The target is a cation transporter, or possibly a single domain of one.

Target sequence: MQNQYRLGVSKVNLVTRKLKLRLIEPPTLQQAVEEIDQLYGLNSVAFDDNKKMLRLAYDASRIGIEDVEAILTKQGMTIDQGWWNRAKEEHYRFVDQNIKDNAAKEPWSCH

The site spans a helical stretch from Trp83 to Val95, strand residues including Lys18, Lys20 and Arg55, and the loop residues Lys51, Asp80 and Gly82.

The binder is a nanobody, numbered sequentially along its chain rather than by an antibody scheme.

Starting sequence: QVKLEESGGGLVQAGGSLRLSCAASERTDSIYLMAWFRQAPGAEREFVAVIFWISGITYYADSVKGRFTISRDNAKVTVYLQMNNLKREDTAVYFCAVGLDDFPDFEEDEFDYWGQGTQVTVSS

Backbone model:
């Protein structure tokens, strides 16, 4: 009853992301969103047409921002190359990798 | 409420260096990022540099890349802007800004708090 997360998503690994998109064709956008939504570990994806902003929530131990970007590129879309989006993208990669590294470590073992 | 105290501005000859500081206090455990902006007389305020607090990732405006370095001191909750090889075009009031939100909408200048500004003047 309190299952708020989709299959493959753990709250402790859940991250949120916001990326502005540049080349937005409605059919291509819909296809990209549908494909992203099917990623194992994705919790939610939505597009804010007013701000041209893709909003994501996913389990960063399973998915990285690179997986989302790959789908966008495959569908002929690009992330806005403004300095802010580039800064966010670098930060997202850093955080995703830290979560993946932590998930791969041995649990709190005292040996 | 975050309080920001800027310092380090002044008059310098072209080719010289200055280091700006911006110390944050109160609610500092909520800081997500800190940034520097500048505004020349008669111009719109423009982005200079940003640092994400936790990751330490930095980003710079093209006009200052390679000459300016943003850095932080986590213990003092202070951001610095090292400005080298200063040019007359760098003359401006420099503002420190703080984002407490996970991701402010930068297009709207939605940083949560701003410093009072510190004047940097580069003479020939």
């Amino acid at each position: 009853m309190q299952n708020q997360y989709r299959l493959g998503v753990s709250k402790v690994n859940l991250v949120t992301r916001k990326l502005k998109l540049r080349l937005i064709e409605p059919p291509t956008l819909q296809q990209a969103v549908e494909e992203i939504d099917q990623l194992y570990g994705l919790n939610s994806v939505a597009f804010d047409d007013n701000k041209k902003m893709l909003r994501l929530a996913y389990d960063a131990s399973r998915i990285g921002i690179e997986d989302v970007e790959a789908i966008l590129t495959k569908q002929g879309m690009t992330i806005d190359q403004g300095w802010w989006n580039r800064a966010k993208e670098e930060h997202y990669r850093f955080v995703d990798q830290n979560i993946k590294d932590n998930a791969a470590k041995e649990p709190w073992s005292c040996h | 409420q975050v309080k920001l105290e800027e310092s380090g501005g002044g008059l310098v000859q072209a080719g010289g260096s200055l280091r700006l500081s911006c110390a944050a206090s109160e609610r500092t455990d909520s800081i997500y990022l800190m940034a520097w902006f500048r505004q020349a007389p008669g111009a719109e305020r423009e982005f200079v540099a940003v640092i994400f607090w936790i990751s330490g990732i930095t980003y710079y405006a093209d006009s200052v890349k390679g000459r300016f370095t943003i850095s932080r001191d986590n213990a003092k909750v202070t951001v610095y802007l090292q400005m080298n090889n200063l040019k007359r075009e760098d003359t401006a009031v420099y503002f420190c800004a703080v984002g407490l939100d996970d991701f402010p909408d930068f297009e709207e200048d939605e940083f949560d708090y701003w410093g009072q500004g510190t004047q940097v003047t580069v003479s020939s």

All structures and binding effects here are computed predictions, not laboratory measurements. Edits are always in the binder, and each mutant is compared with its parent, the best design up to that point.

## Mutant 1: position 102

Phenylalanine goes in place of Asp102 in CDR3. The starting design has no reliable docked position, so its residues have no assignable contacts. The predicted effect on binding is essentially nothing. Phe102 finds no lasting partner, and the parent stays.

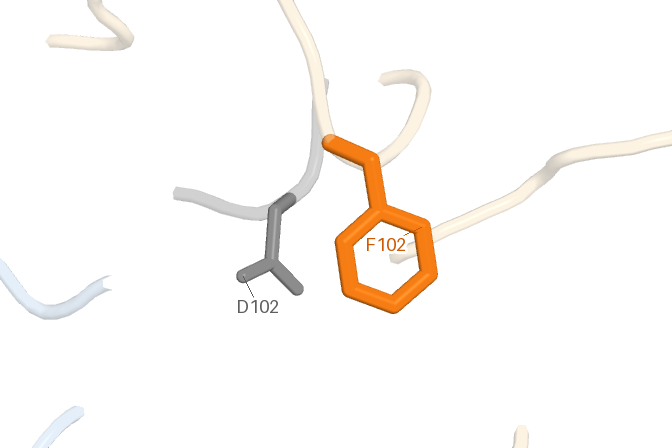
Phenylalanine in place of Asp102, with no target residue near enough to draw; close-ups show old side chains gray, new ones orange and target residues blue. Only one of the repeated predictions is pictured each time, with dashes for its possible hydrogen bonds; the text counts only contacts that most of the models share.

## Mutant 2: positions 33, 50 and 102

This mutant has methionine in place of Leu33 (CDR1), alanine in place of Val50 (CDR2) and tyrosine in place of Asp102, none with known contacts. With these edits, predicted binding weakens. The placement remains uncertain, so contacts cannot explain the loss, and the edits are dropped.

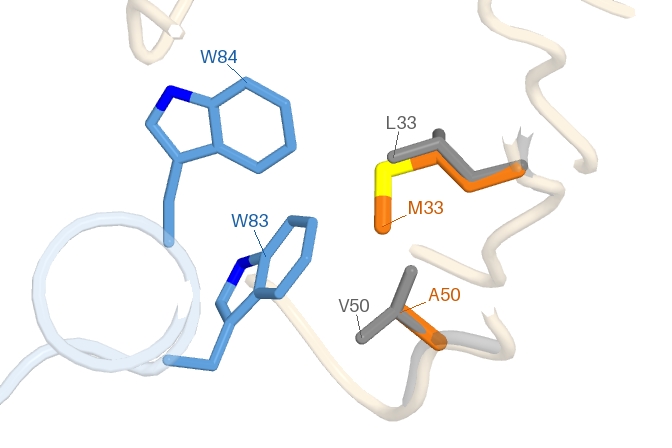
The edits at 33 and 50, with the target's Trp83 and Trp84.

## Mutant 3: positions 33, 59 and 107

Lysine goes in place of Leu33, leucine in place of Tyr59 (CDR2) and glycine in place of Glu107 (CDR3), again without known contacts. Here the takeaway is that predicted binding deteriorates. No dependable pose emerges to single out a cause, and the parent stands.

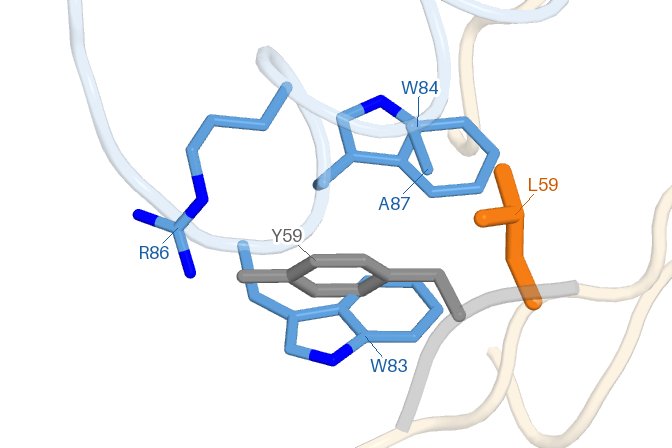
Leucine in place of Tyr59, with the target's Trp83, Trp84, Arg86 and Ala87.

## Mutant 4: positions 55, 106 and 107

The edits are leucine in place of Ser55 (CDR2), valine in place of Phe106 (CDR3) and tyrosine in place of Glu107. The old partners are unknown. The mutant probably binds about equally well, by prediction. Its docking is still unresolved, and nothing is kept.

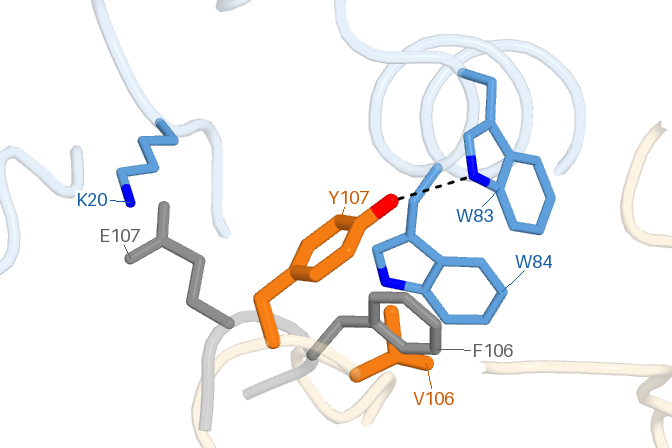
The edits at 106 and 107, with the target's Lys20, Trp83 and Trp84.

## Mutant 5: position 32

Leucine goes in place of Tyr32, a CDR1 residue with no established partner. The edit does essentially nothing to computed binding and is not adopted. With neither design reliably placed, this says little about the ring's role.

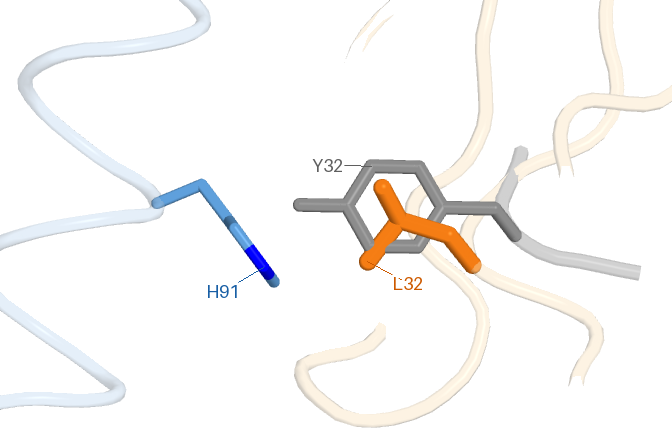
Leucine in place of Tyr32, with the target's His91.

## Mutant 6: positions 52, 59 and 106

This mutant has leucine in place of Phe52 (CDR2), phenylalanine in place of Tyr59 and tryptophan in place of Phe106, whose original contacts are undefined. With these edits, predicted binding holds steady. Contacts do appear along the target's helix: Leu52 meets its His91, Phe59 its Arg86, Ala87 and Glu90, and Trp106 its Trp84. They bring no clear advantage, so the parent remains.

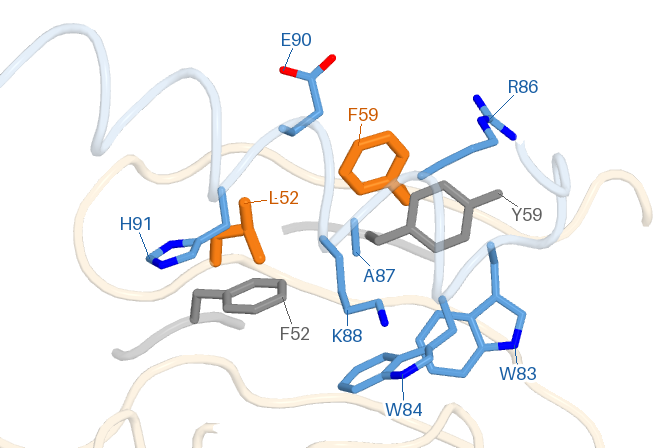
The edits at 52 and 59, with target residues including Arg86, Ala87, Glu90 and His91.

## Mutant 7: position 103

Alanine goes in place of Phe103 in CDR3, another residue without assignable contacts. The takeaway is that predicted binding improves. The backbone of Ala103 hydrogen-bonds to the target's Lys18. Removing the bulky ring may let the loop approach the strand closely enough for main-chain bonding. This mutant becomes the parent.

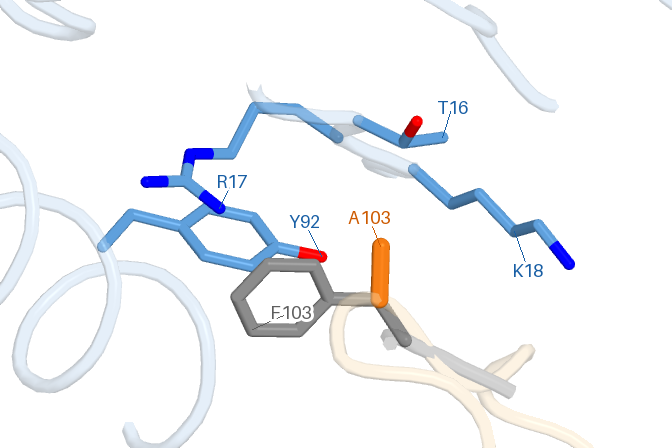
Alanine in place of Phe103, with the target's Thr16, Arg17, Lys18 and Tyr92.

## Mutant 8: position 50

The edit is tryptophan in place of Val50, which rests against the target's Trp84. The mutant is expected to bind worse. It no longer docks reliably, plausibly because a second large ring will not fit beside the target's tryptophan. Val50 stays.

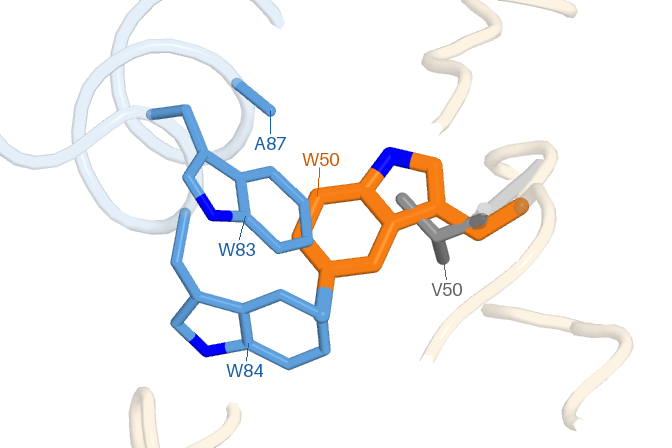
Tryptophan in place of Val50, with the target's Trp83, Trp84 and Ala87.

## Mutant 9: position 57

Valine goes in place of Ile57, a CDR2 residue lying against the target's Glu90 and Phe94. What this does to predicted binding is improve it. Val57 keeps both partners and adds the target's His91. Elsewhere, binder Phe111 gains contact with target Trp83, while binder Glu110 loses its salt bridge to target Lys51. A branched side chain one carbon smaller may seat the loop more snugly on the helix. Val57 is carried forward.

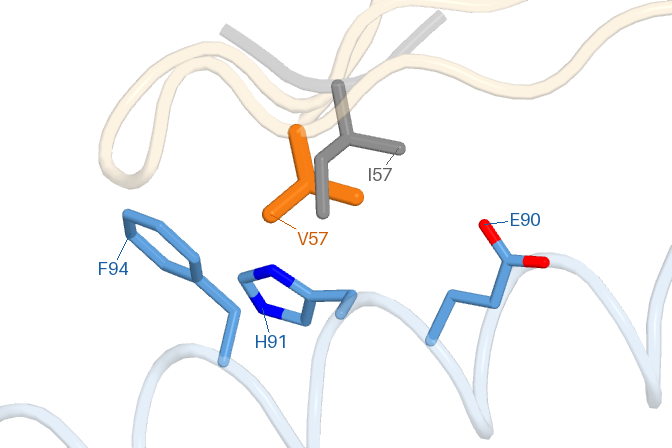
Valine in place of Ile57, with the target's Glu90, His91 and Phe94.

## Mutant 10: positions 32, 105 and 107

The edits are glutamine in place of Tyr32, glutamate in place of Asp105 and aspartate in place of Glu107. Tyr32 grazes the target's His91, Asp105 forms salt bridges with its Lys18 and Arg55, and Glu107 with its Lys20. With these edits, modelled binding weakens.

The pose shifts and those salt bridges disappear. Gln32 has no stable partner, Glu105 merely leans on target Lys18, and Asp107 brushes target Met53 and Trp84. Binder Glu108 also leaves target Trp83. Lost charge pairing may contribute, but no edit is isolated and none is kept.

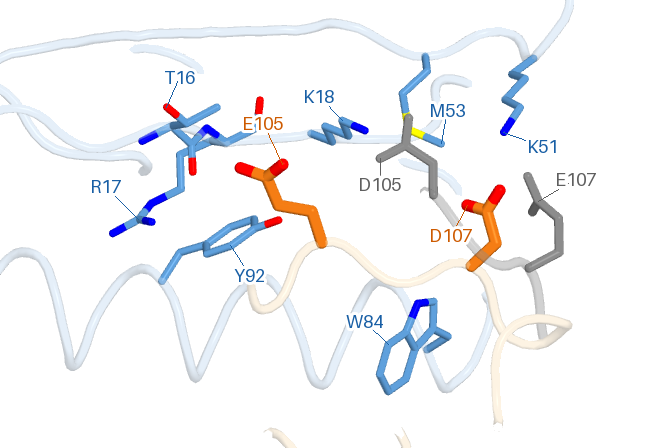
The edits at 105 and 107, with target residues including Lys18, Lys51, Met53 and Trp84.

## Mutant 11: position 108

Aspartate goes in place of Glu108, which hydrogen-bonds to the target's Trp83 and lies against both Trp83 and Trp84. The upshot is that predicted binding holds steady. The pose shifts, and Asp108 pairs with target Lys51 instead. Binder Val50, Ser55 and Asp102 gain contacts while binder Phe37, Val57 and Asp105 lose some. The exchanges seem to cancel, and the parent is unchanged.

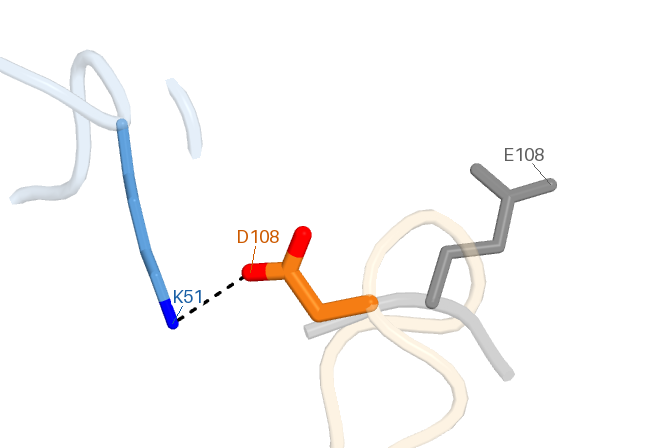
Aspartate in place of Glu108, with the target's Lys51.

## Mutant 12: position 57

The edit is alanine in place of Val57, which touches the target's Glu90, His91 and Phe94. The mutant is predicted to bind far worse, and it loses its defined pose. A lone methyl probably cannot fill this patch. Since isoleucine also trails valine, the position seems to need a particular size. Val57 stays.

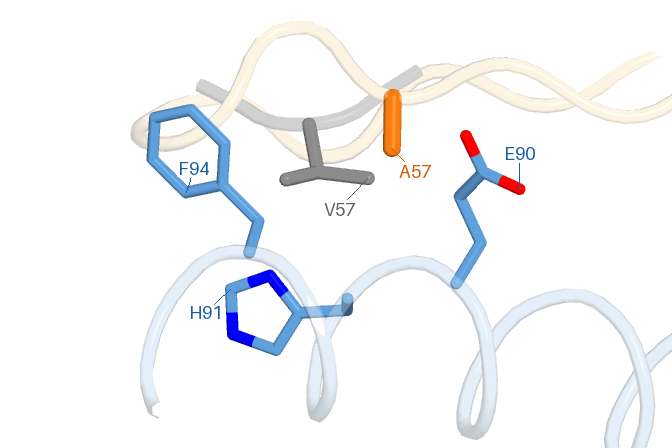
Alanine in place of Val57, with the target's Glu90, His91 and Phe94.

## Mutant 13: positions 33, 55 and 58

Methionine goes in place of Leu33, threonine in place of Ser55 and serine in place of Thr58. Leu33 contacts the target's Trp84, Ser55 hydrogen-bonds to its His91 and touches its Phe94, and Thr58 skims its Glu90. The effect on computed binding is essentially nil. Met33 and Thr55 preserve the old contacts, Thr55 also pressing on His91, while Ser58 has none that persist. These conservative edits appear tolerated but are not adopted.

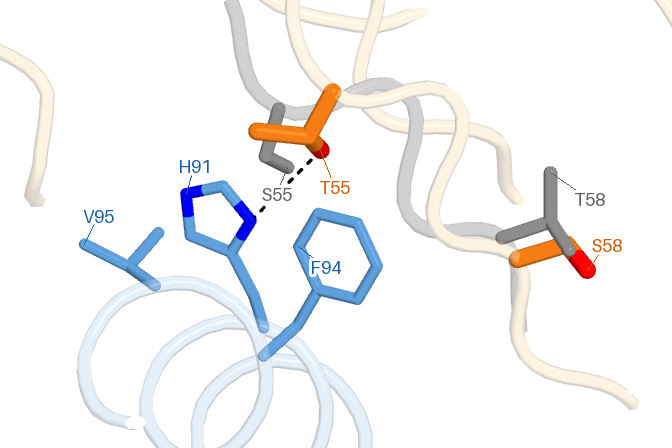
The edits at 55 and 58, with the target's His91, Phe94 and Val95.

## Mutant 14: positions 33, 104 and 105

This mutant has valine in place of Leu33, isoleucine in place of Pro104 and glutamate in place of Asp105. Leu33 sits against the target's Trp84, Pro104 has no consistent partner, and Asp105 pairs with the target's Lys18 and Arg55. With these edits, predicted binding improves greatly.

Val33 still meets target Trp84, now joined by binder Tyr32. Ile104 makes no steady contact, and Glu105 keeps the bridge to target Arg55 while trading target Lys18 for contact with Lys51. These modest changes do not explain so large a gain, though removing proline might let CDR3 relax. All three edits pass into the new parent, with credit unassigned.

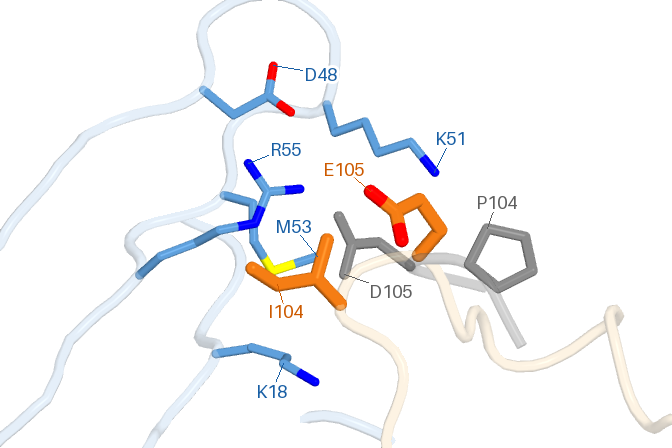
The edits at 104 and 105, with target residues including Lys18, Lys51 and Arg55.

## Mutant 15: positions 55, 103 and 107

The edits are threonine in place of Ser55, serine in place of Ala103 and aspartate in place of Glu107. Ser55 engages the target's His91 and Phe94, while Ala103 only brushes its Lys18, and Glu107 its Lys20 and Trp84. The takeaway is that modelled binding holds steady. Thr55 retains the hydrogen bond to His91, and Ser103 and Asp107 barely reach the target's lysines. So little changes that a tie is unsurprising, and the parent stays.

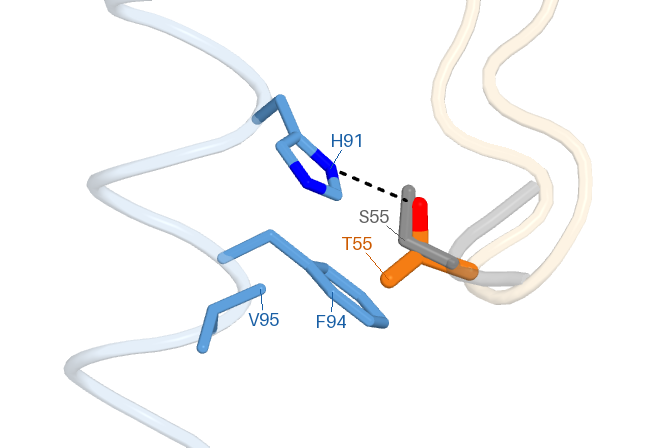
Threonine in place of Ser55, with the target's His91, Phe94 and Val95.

## Mutant 16: positions 33, 52 and 55

Threonine goes in place of Val33, leucine in place of Phe52 and glycine in place of Ser55. Val33 touches the target's Trp84, Phe52 spans its Trp84, Ala87, Lys88 and His91, and Ser55 hydrogen-bonds to that histidine beside target Phe94. The mutant is expected to bind far worse.

The binder adopts a different pose, in which Thr33 and Gly55 lack stable contacts and Leu52 reaches only target His91. Giving up a nonpolar contact, a broad ring and a hydroxyl together probably undoes the hold on the helix, though their shares are unknown. The edits are discarded.

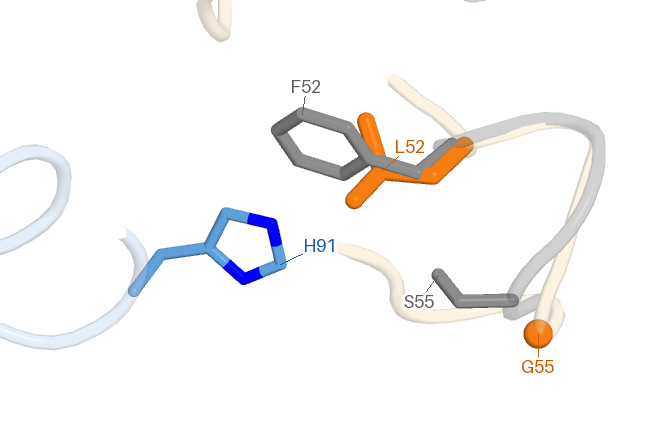
The edits at 52 and 55, with the target's His91.

## Mutant 17: positions 53, 104 and 106

This mutant has leucine in place of Trp53 (CDR2), glutamine in place of Ile104 and leucine in place of Phe106. Only Phe106 has a steady partner, the target's Trp84. Together, the edits improve predicted binding.

Leu53 stays out of contact. Gln104 lies against the target's Lys18 and Tyr92, hydrogen-bonds to that tyrosine, and makes a backbone hydrogen bond with target Lys88. Binder Leu106 and Ala103 form backbone hydrogen bonds with target Trp84, while binder Tyr32 leaves it to bond with target His91. The added polar contacts plausibly outweigh a new close approach between two acids, binder Glu108 and target Asp80. All three edits are carried forward.

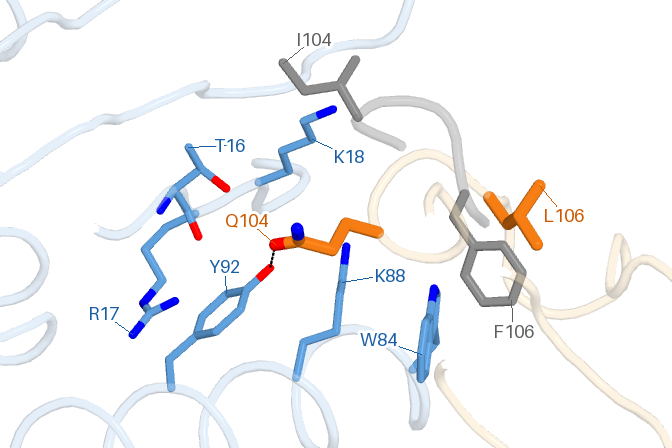
The edits at 104 and 106, with target residues including Lys18, Trp84, Lys88 and Tyr92.

## Mutant 18: position 54

Alanine goes in place of Ile54, a CDR2 residue with no lasting target contact. With this edit, predicted binding holds steady. Ala54 is equally uninvolved, which likely explains the tie, although binder Asp102 loses a salt bridge to target Lys18. The parent is retained.

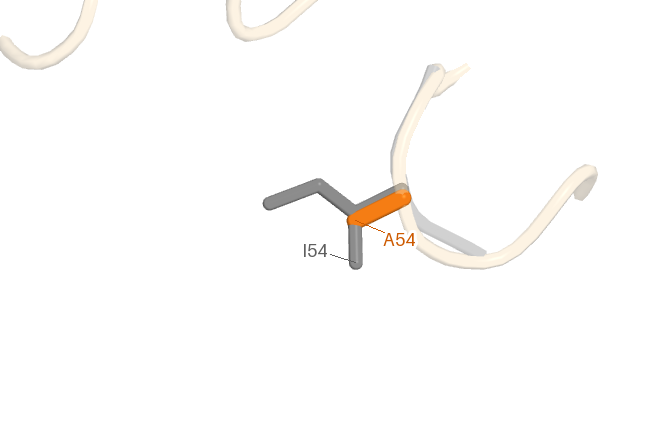
Alanine in place of Ile54, with no target residue near enough to draw.

## The resulting design

Mutant 17 is the best overall, with a confidently modelled interface and far better predicted binding than the start. It differs from the start at Val33, Leu53, Val57, Ala103, Gln104, Glu105 and Leu106.

Final sequence: QVKLEESGGGLVQAGGSLRLSCAASERTDSIYVMAWFRQAPGAEREFVAVIFLISGVTYYADSVKGRFTISRDNAKVTVYLQMNNLKREDTAVYFCAVGLDDAQELEEDEFDYWGQGTQVTVSS

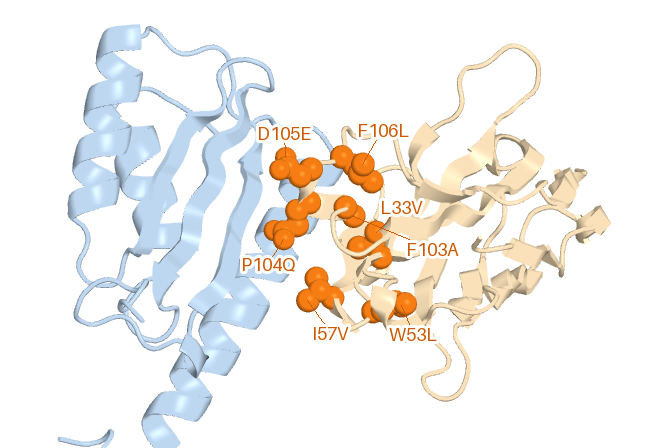
The whole final complex, with the target pale blue, the binder pale orange and side chains that differ from the start as orange spheres.

## What this target wants

The predictions favor nonpolar cover for the target's Trp83 and Trp84, supplied by the binder's Val33, Val50, Tyr59, Phe111 and framework Phe37 and Phe47. Along the target helix, they favor broad rings at binder positions 52 and 59, valine at 57, and serine or threonine at 55 to hydrogen-bond with target His91, as binder Tyr32 also does.

In CDR3, they favor a small residue at 103, with polar glutamine at 104 reaching target Tyr92 and the backbone at 103 and 106 bonding to target Trp84. Acids suit the target's basic patch: binder Asp102 pairs with its Lys18, Glu105 with its Lys18, Lys51 and Arg55, and Glu107 with its Lys20. Binder Glu108 bonds to target Trp83, though it sits near the like-charged Asp80.

The predictions argue against tryptophan at binder position 50, phenylalanine at 103, alanine at 57, and stripping the contacts at 33, 52 and 55 together. The evidence is clearest at 50, 57 and 103, where single edits isolate the effect.